Engineer: The target is an Imm51 family immunity protein from Paenibacillaceae. Its site is a largely helical patch near the N-terminus, rich in aromatic side chains.

Target sequence: MKAIKCFLSVQEQGEHDPLWHFRIGYAYYYLKQYKEAIVAFKQSVALDPEDSQASMFLEMSRNAASKAGNETIHIMNIEQDEDLLEVEEKIIPFQLVAHSDGSISLILNVGEYKHEIFQTRTEEGFEGNGYDWGSLAAVFLKEKMPHLVDILRFDPEAGMFAAYTNNKEAILSFAISFREACEDDSLMKDLFSRAVLD

Starting minibinder: SKEELKRELIEEFLEFVEAFEEIVREARASGGEGSEEAELIDPSLMAEIVEQEFEALMEYFKENGIEITEEEIDELEDKMEEFYELLNQ

Folding the sequences together gives this model.
Amino acid sequence: MKAIKCFLSVQEQGEHDPLWHFRIGYAYYYLKQYKEAIVAFKQSVALDPEDSQASMFLEMSRNAASKAGNETIHIMNIEQDEDLLEVEEKIIPFQLVAHSDGSISLILNVGEYKHEIFQTRTEEGFEGNGYDWGSLAAVFLKEKMPHLVDILRFDPEAGMFAAYTNNKEAILSFAISFREACEDDSLMKDLFSRAVLD
Amino acid sequence: SKEELKRELIEEFLEFVEAFEEIVREARASGGEGSEEAELIDPSLMAEIVEQEFEALMEYFKENGIEITEEEIDELEDKMEEFYELLNQ
């Protein structure tokens, strides 16, 4: 089933508005794109913790994601894992998702963070979607953290970049290092120059 | 090419609205019973989301130097009007 990108997610003007993120999450929830919904609803709750509706939709999205994937696997609330919570603060806007089977995902709703880098190769067909982020991440992984190449898996969608593994230490070190690489504009542009269109 | 990207993004918007139409039709067929999903559907919120998606797409075209024709805008707006008419049934 083809994933649908929510264009609201590409605008910076709503970045600090909890209702903006709620609308994004709401759209993704009813489109059954629960991973994207979770990311958006987490941001909405972070900006307005008193909004019980956003909290309710966050939990509904987590439950629905578990049912969609496997009845024995569900998304865990990372607020009870100090290691994950500490790292999540350092990797904003990326987020971590823990699963009941012990796997951990690093995810990014694409279209806002560092989107302008992908515009430098628009003529080649790069648009900054989750597959494009996956291409960039693959270059980073191969060149800067080659010991993780066989440990991490990528599962991007049009609106979301995702990496996952059962190895907690691996995903946490990747998350920190990849986010720091993205914050270094010259490094990110250099790595992106070698990205292959998926 | 910018022209191919433009067409692709227009088609993605049309698919987005079509998916919302299907959600509304399905919820109405059920009478709003049987699931939390159906009970929490808010038509005016969905209309607001579609309007904001359109505005976001137009801003994206402007920011990336992608020119959109009057015919293409009409295509998008016709689909939106179809959805708004569905909501008003």
């Amino acid at each position: 089933m083809k994933a649908i990108k929510c264009f609201l997610s590409v605008q910076e003007q709503g970045e600090h508005d909890p209702l903006w993120h709620f609308r994004i999450g709401y759209a993704y929830y009813y489109l059954k794109q629960y991973k994207e919904a979770i990311v958006a609803f987490k941001q909405s709750v972070a900006l307005d913790p008193e909004d019980s509706q956003a909290s309710m939709f966050l939990e509904m999205s987590r439950n629905a994601a578990s049912k969609a994937g496997n009845e024995t696997i569900h998304i865990m609330n990372i607020e009870q894992d100090e290691d994950l919570l500490e790292v999540e603060e350092k990797i904003i806007p990326f987020q971590l998702v823990a699963h009941s089977d012990g796997s951990i995902s690093l995810i990014l709703n694409v279209g806002e963070y560092k989107h302008e880098i992908f515009q430098t190769r628009t003529e080649e067909g790069f648009e900054g979607n989750g597959y494009d982020w996956g291409s960039l991440a693959a270059v980073f992984l191969k060149e800067k953290m080659p010991h993780l190449v066989d440990i991490l898996r990528f599962d991007p969608e049009a609106g979301m970049f995702a990496a996952y593994t059962n190895n907690k230490e691996a995903i946490l070190s990747f998350a920190i290092s990849f986010r720091e690489a993205c914050e270094d504009d010259s490094l990110m542009k250099d790595l992106f120059s070698r990205a292959v269109l998926d | 090419s910018k022209e191919e990207l433009k067409r692709e993004l227009i088609e993605e918007f049309l698919e987005f609205v079509e998916a919302f139409e299907e959600i509304v039709r399905e919820a109405r067929a059920s009478g709003g019973e049987g699931s939390e999903e159906a009970e929490l559907i808010d038509p005016s919120l969905m209309a607001e989301i579609v309007e904001q998606e359109f505005e976001a797409l137009m801003e994206y075209f402007k920011e990336n130097g992608i020119e959109i024709t009057e015919e293409e805008i009409d295509e998008l707006e016709d689909k939106m009007e179809e959805f708004y008419e569905l909501l008003n049934q």

Analyst: None of these binders has been made or tested, so every structure and binding effect is a prediction.

Engineer: With the starting binder as the template, what does S1G+E12S+D42N+L57F do?

Analyst: It is far inferior by the score, with no reliable pose. In the template, binder D42 makes a backbone hydrogen bond with target Y26, and binder L57 rests against target F7. No single substitution can be blamed.

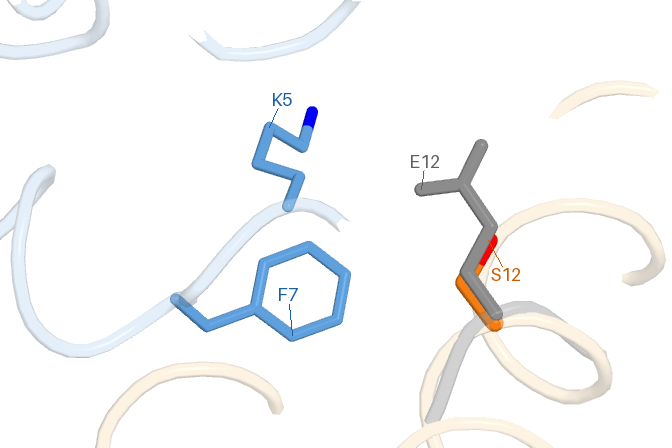
E12S overlaid on the earlier pose, with the old side chain gray, the new one orange and target K5 and F7 blue. Here and below, any dashes link polar atoms that lie close in one sampled model; the text goes by what most predictions agree on, which may be fewer bonds.

Engineer: And E37P+Q52L+E53H?

Analyst: By the score, this design is far inferior, and its placement is uncertain. All three original residues make hydrogen bonds: binder E37 with target Y30, Q52 with target R23, and E53 with the backbone of target F7 and L8.

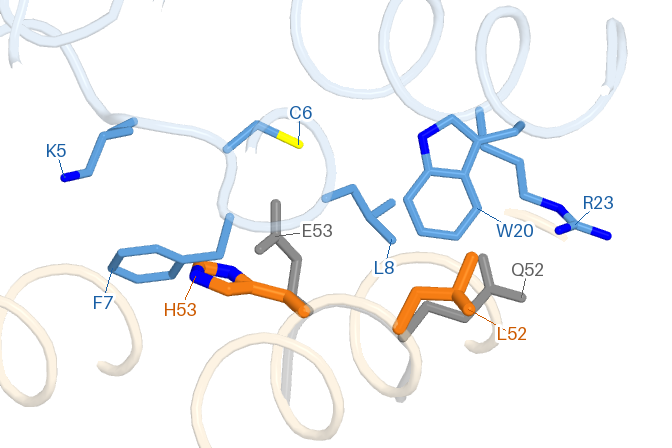
E53H and Q52L overlaid on the earlier pose, near target F7, L8 and R23.

Engineer: What about L5S+E37F+E53T+A56E?

Analyst: Far inferior by the score, again without a dependable pose. Binder E53 and A56 both lie against target F7, so a new charge at 56 may suit that ring poorly.

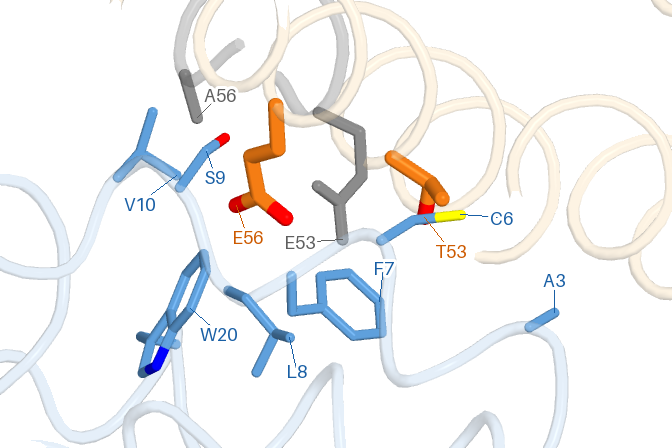
A56E and E53T near target C6, F7 and L8.

Engineer: How does A19R+E37D+I49P fare?

Analyst: It is far inferior by the score and cannot be placed reliably. Binder I49 sits against target R23, Y26 and A27. Proline there could distort the binder's third helix, though its effect is not isolated.

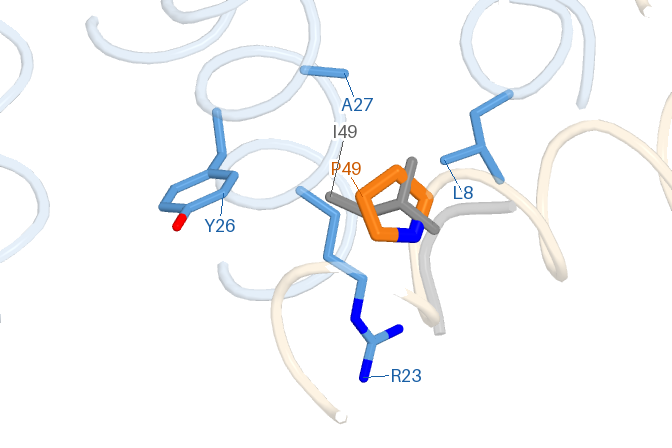
I49P overlaid on the earlier pose, near target R23, Y26 and A27.

Engineer: And E12L alone?

Analyst: That one substitution is far inferior by the score, leaving no trustworthy pose. Binder E12, in the first helix, lies near the like-charged target E127, so the contacts don't explain the loss. The position may need an acid.

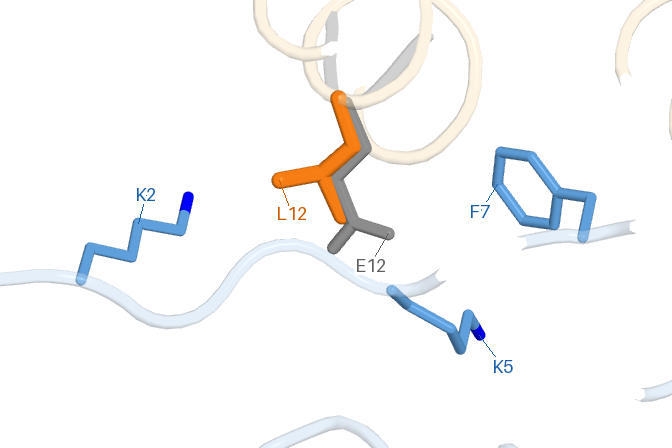
E12L overlaid on the earlier pose, near target K2, K5 and F7.

Engineer: What comes of K2L+E15S+L57F?

Analyst: An inferior design by the score. Serine at 15 loses the salt bridge to target K2, a plausible cost, while phenylalanine at 57 meets target F7 as leucine does.

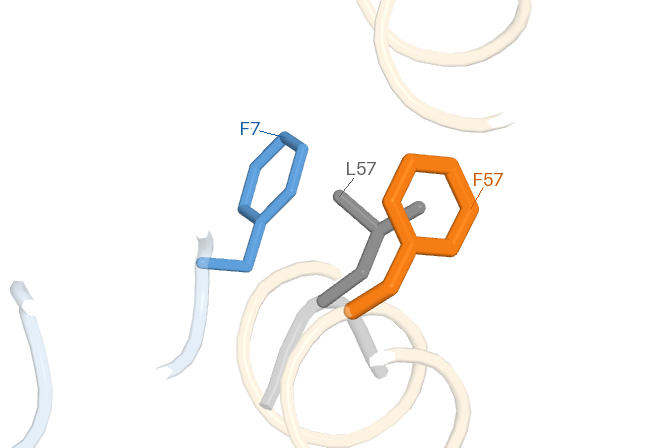
L57F beside target F7.

Engineer: How about E12K+L40V+I49V?

Analyst: By the score it is far inferior, and no pose is convincing. It reverses the charge at 12 and shortens two packing residues, including binder L40, which lies against target M56, F57 and M60.

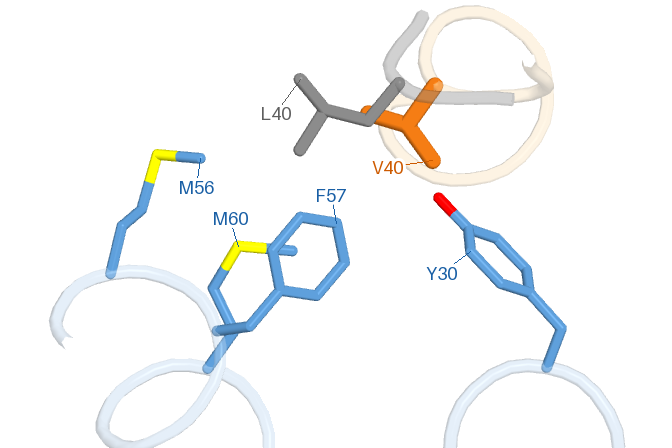
L40V overlaid on the earlier pose, near target M56, F57 and M60.

Engineer: And E8V+L40M+E53L+E55N?

Analyst: This one is inferior by the score. Methionine preserves the contacts at 40. Leucine at 53 still touches target F7 and L8 but cannot hydrogen-bond to their backbone. The cause is not isolated.

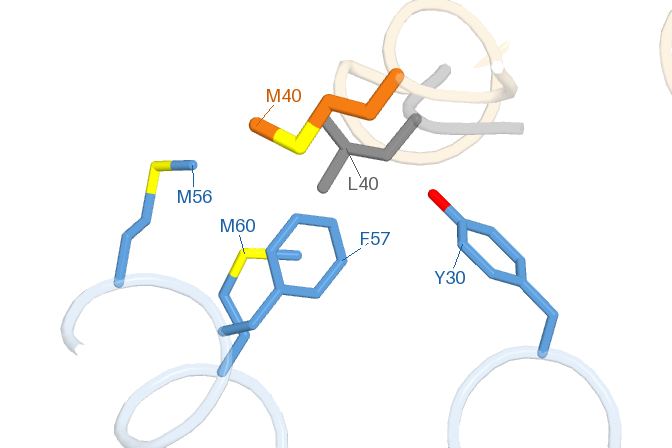
L40M near target M56, F57 and M60.

Engineer: What does L5E+A19S+I23P+Q52F give?

Analyst: A rough tie by the score, so the template stays. The pose shifts, and phenylalanine at 52 contacts target F7 and V10 instead of L8 and R23. Binder F20 gains target Y30 while binder E37 loses it, so the changes may cancel.

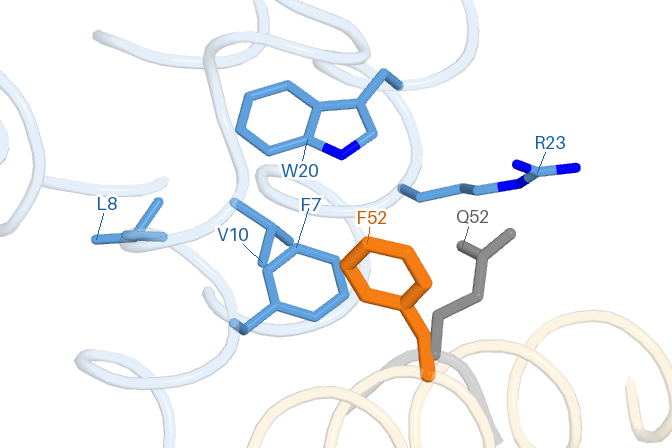
Q52F near target F7, V10 and R23.

Engineer: And L40V+L45Y+Q52Y?

Analyst: Far inferior by the score, with an unresolved pose. Binder L45 fits against target F22 and Y26, and binder Q52 against target L8 and R23. Tyrosines may crowd these spots, though valine at 40 could also contribute.

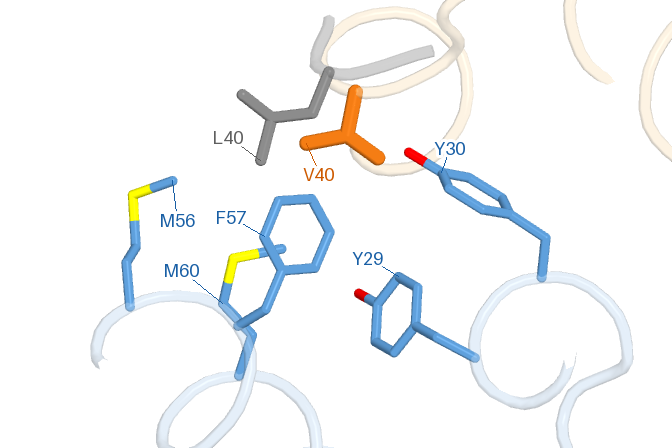
L40V near target Y30, M56, F57 and M60.

Engineer: How does L5V+E8W+E53M compare?

Analyst: It is inferior by the score. In a shifted pose, tryptophan at 8 reaches target C6, but methionine at 53 keeps only target F7 and loses the backbone hydrogen bonds, perhaps a poor trade.

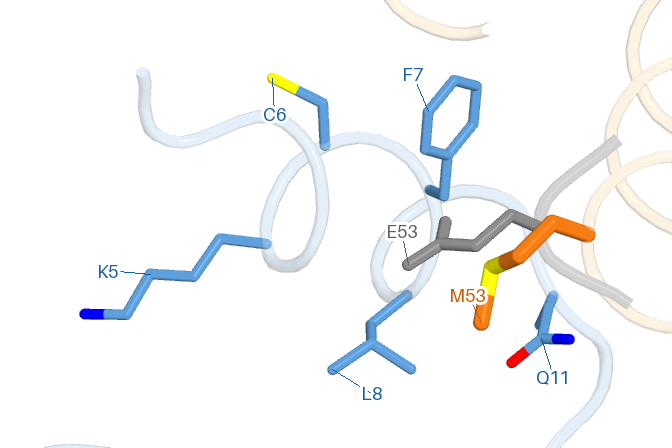
E53M near target C6, F7 and L8.

Engineer: What about L40G+Q52E+E53S+E59S?

Analyst: About level by the score, and not kept. The pose shifts. Glycine at 40 gives up side-chain packing but makes backbone hydrogen bonds with target Y26 and Y30. Glutamate at 52 forms a salt bridge with target R23, possibly offsetting the hydrogen bonds lost at 53.

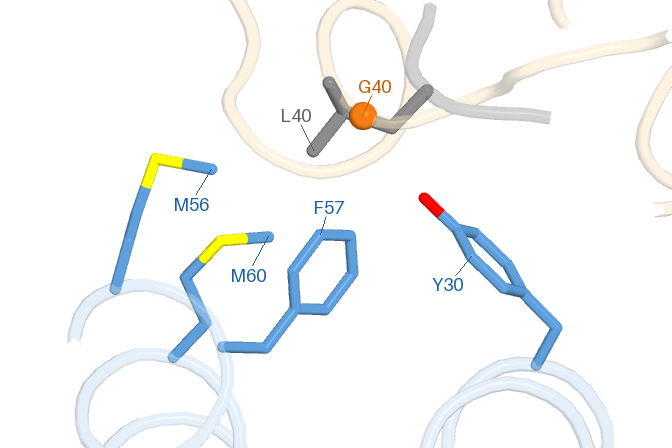
L40G near target Y30, M56, F57 and M60.

Engineer: And Q52L alone?

Analyst: It is superior by the score and becomes the template. Leucine, on the third helix, keeps the packing against target L8 and R23 without glutamine's hydrogen bond. It probably suits that leucine and the nonpolar stem of the arginine. This also points to E37P or E53H as the earlier liability.

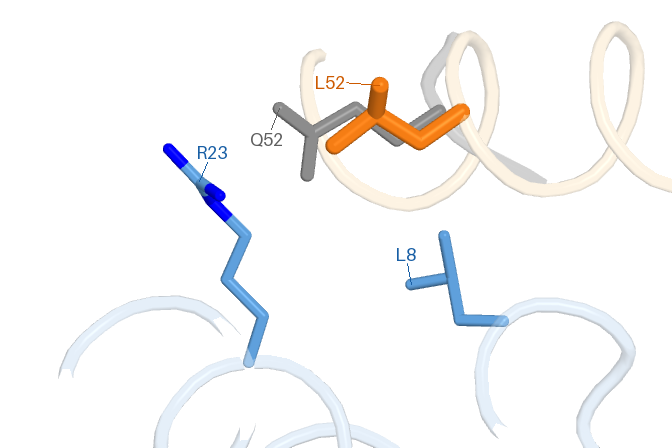
Q52L beside target L8 and R23.

Engineer: From there, what does E12D+L40G+A56G+E81Q do?

Analyst: The design is superior by the score, and all four substitutions carry forward. Aspartate at 12 trades the repulsive neighbor, target E127, for a salt bridge with target K2. Glycine at 40 sheds leucine's packing but retains backbone bonds with target Y26 and Y30, while binder E36 picks up target M60. Glycine at 56 only grazes the target, and 81 has no lasting contact. The salt bridge may help, but credit cannot be divided.

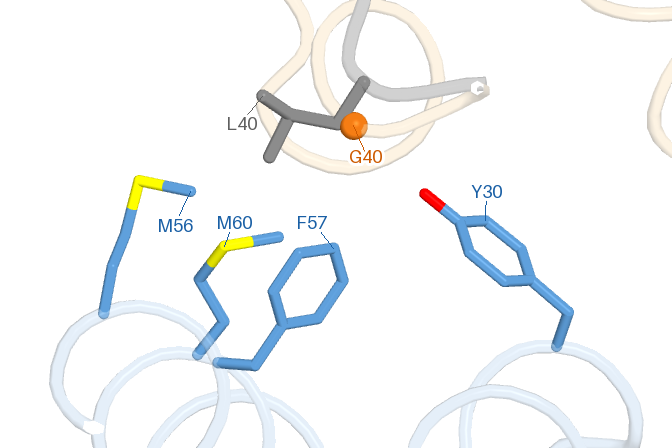
L40G with target Y30, M56, F57 and M60.

Engineer: And L5E+I23A+G56A+Q81E?

Analyst: Little changes by the score, so the template stands. Alanine at 56 regains target F7 and Q11, and alanine at 23 still reaches target Y30. Contacts with target E123 and E127 disappear, suggesting that they are minor or compensated.

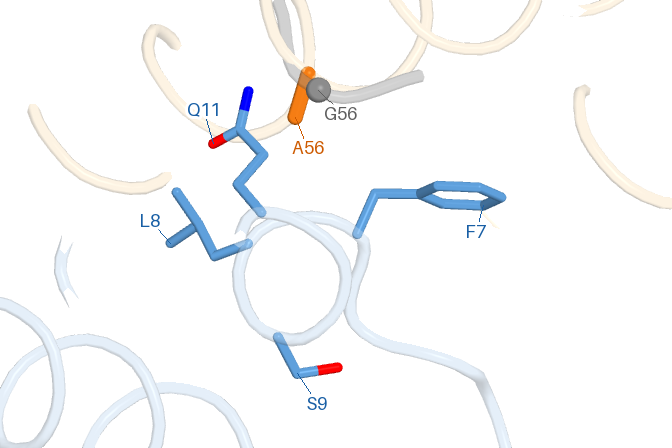
G56A near target F7 and Q11.

Engineer: How does F16L+E53A+Y60I fare?

Analyst: By the score it is superior, making it the new template. Leucine at 16 keeps target A27 and L31 and exchanges target C6 for I4. Isoleucine at 60 extends from target F7 to C6 and V10. Alanine at 53 loses the backbone hydrogen bonds, while binder D12 gains one with target A3. A closer nonpolar fit may outweigh that loss.

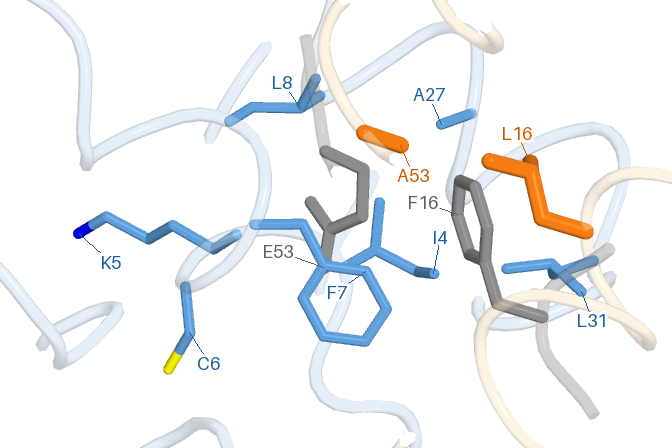
F16L and E53A near target I4, F7, A27 and L31.

Engineer: And E37F+G40Y+M46W?

Analyst: It is far inferior by the score, with no credible pose. In the template, binder E37 forms a salt bridge with target K32, and all three positions contact target Y30. Three large rings probably overcrowd this already aromatic surface.

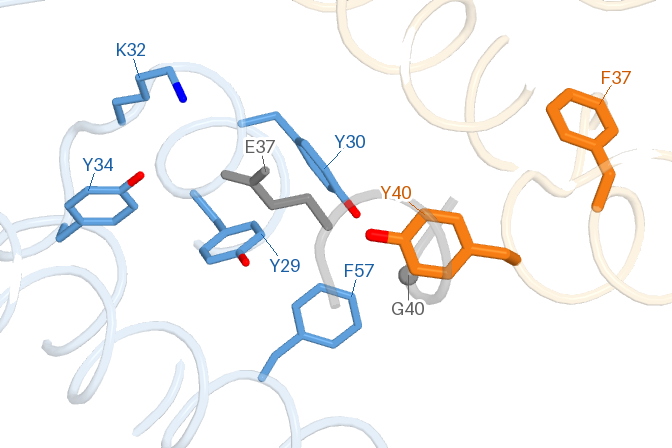
G40Y and E37F overlaid on the earlier pose, near target Y29, Y30 and K32.

Engineer: Which design is best overall?

Analyst: The one carrying E12D+F16L+L40G+Q52L+E53A+A56G+Y60I+E81Q. It is far superior to the start by the score, and its interface is confidently predicted.

Final sequence: SKEELKRELIEDFLELVEAFEEIVREARASGGEGSEEAEGIDPSLMAEIVELAFEGLMEIFKENGIEITEEEIDELEDKMQEFYELLNQ

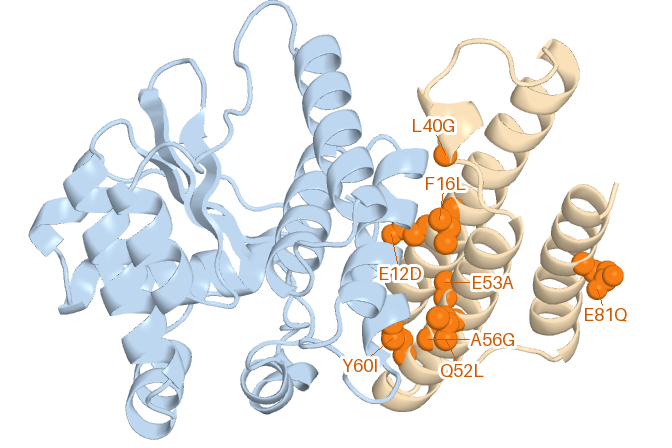
The final complex, with the target pale blue, the binder pale orange and side chains that differ from the start as orange spheres.

Engineer: What does this target want from a binder?

Analyst: The predictions favor a nonpolar face edged with acids. Binder L9, F13, A53, L57 and I60 surround target F7, and binder L16 covers target I4, A27 and L31. Binder F20, L45, M46 and I49 gather around target Y26. Acids at 12 and 15 face target K2, while those at 37 and 48 pair with target K32 and R23, respectively.

The clearest preferences, from single substitutions, are leucine over glutamine at 52 and an acid over leucine at 12. Glycine at 40 and alanine at 53 are favored only within combinations. The predictions argue against removing the acid at 12 and, less certainly, against proline at 49, charge at 56 and bulky aromatics at 37, 40, 45 and 46.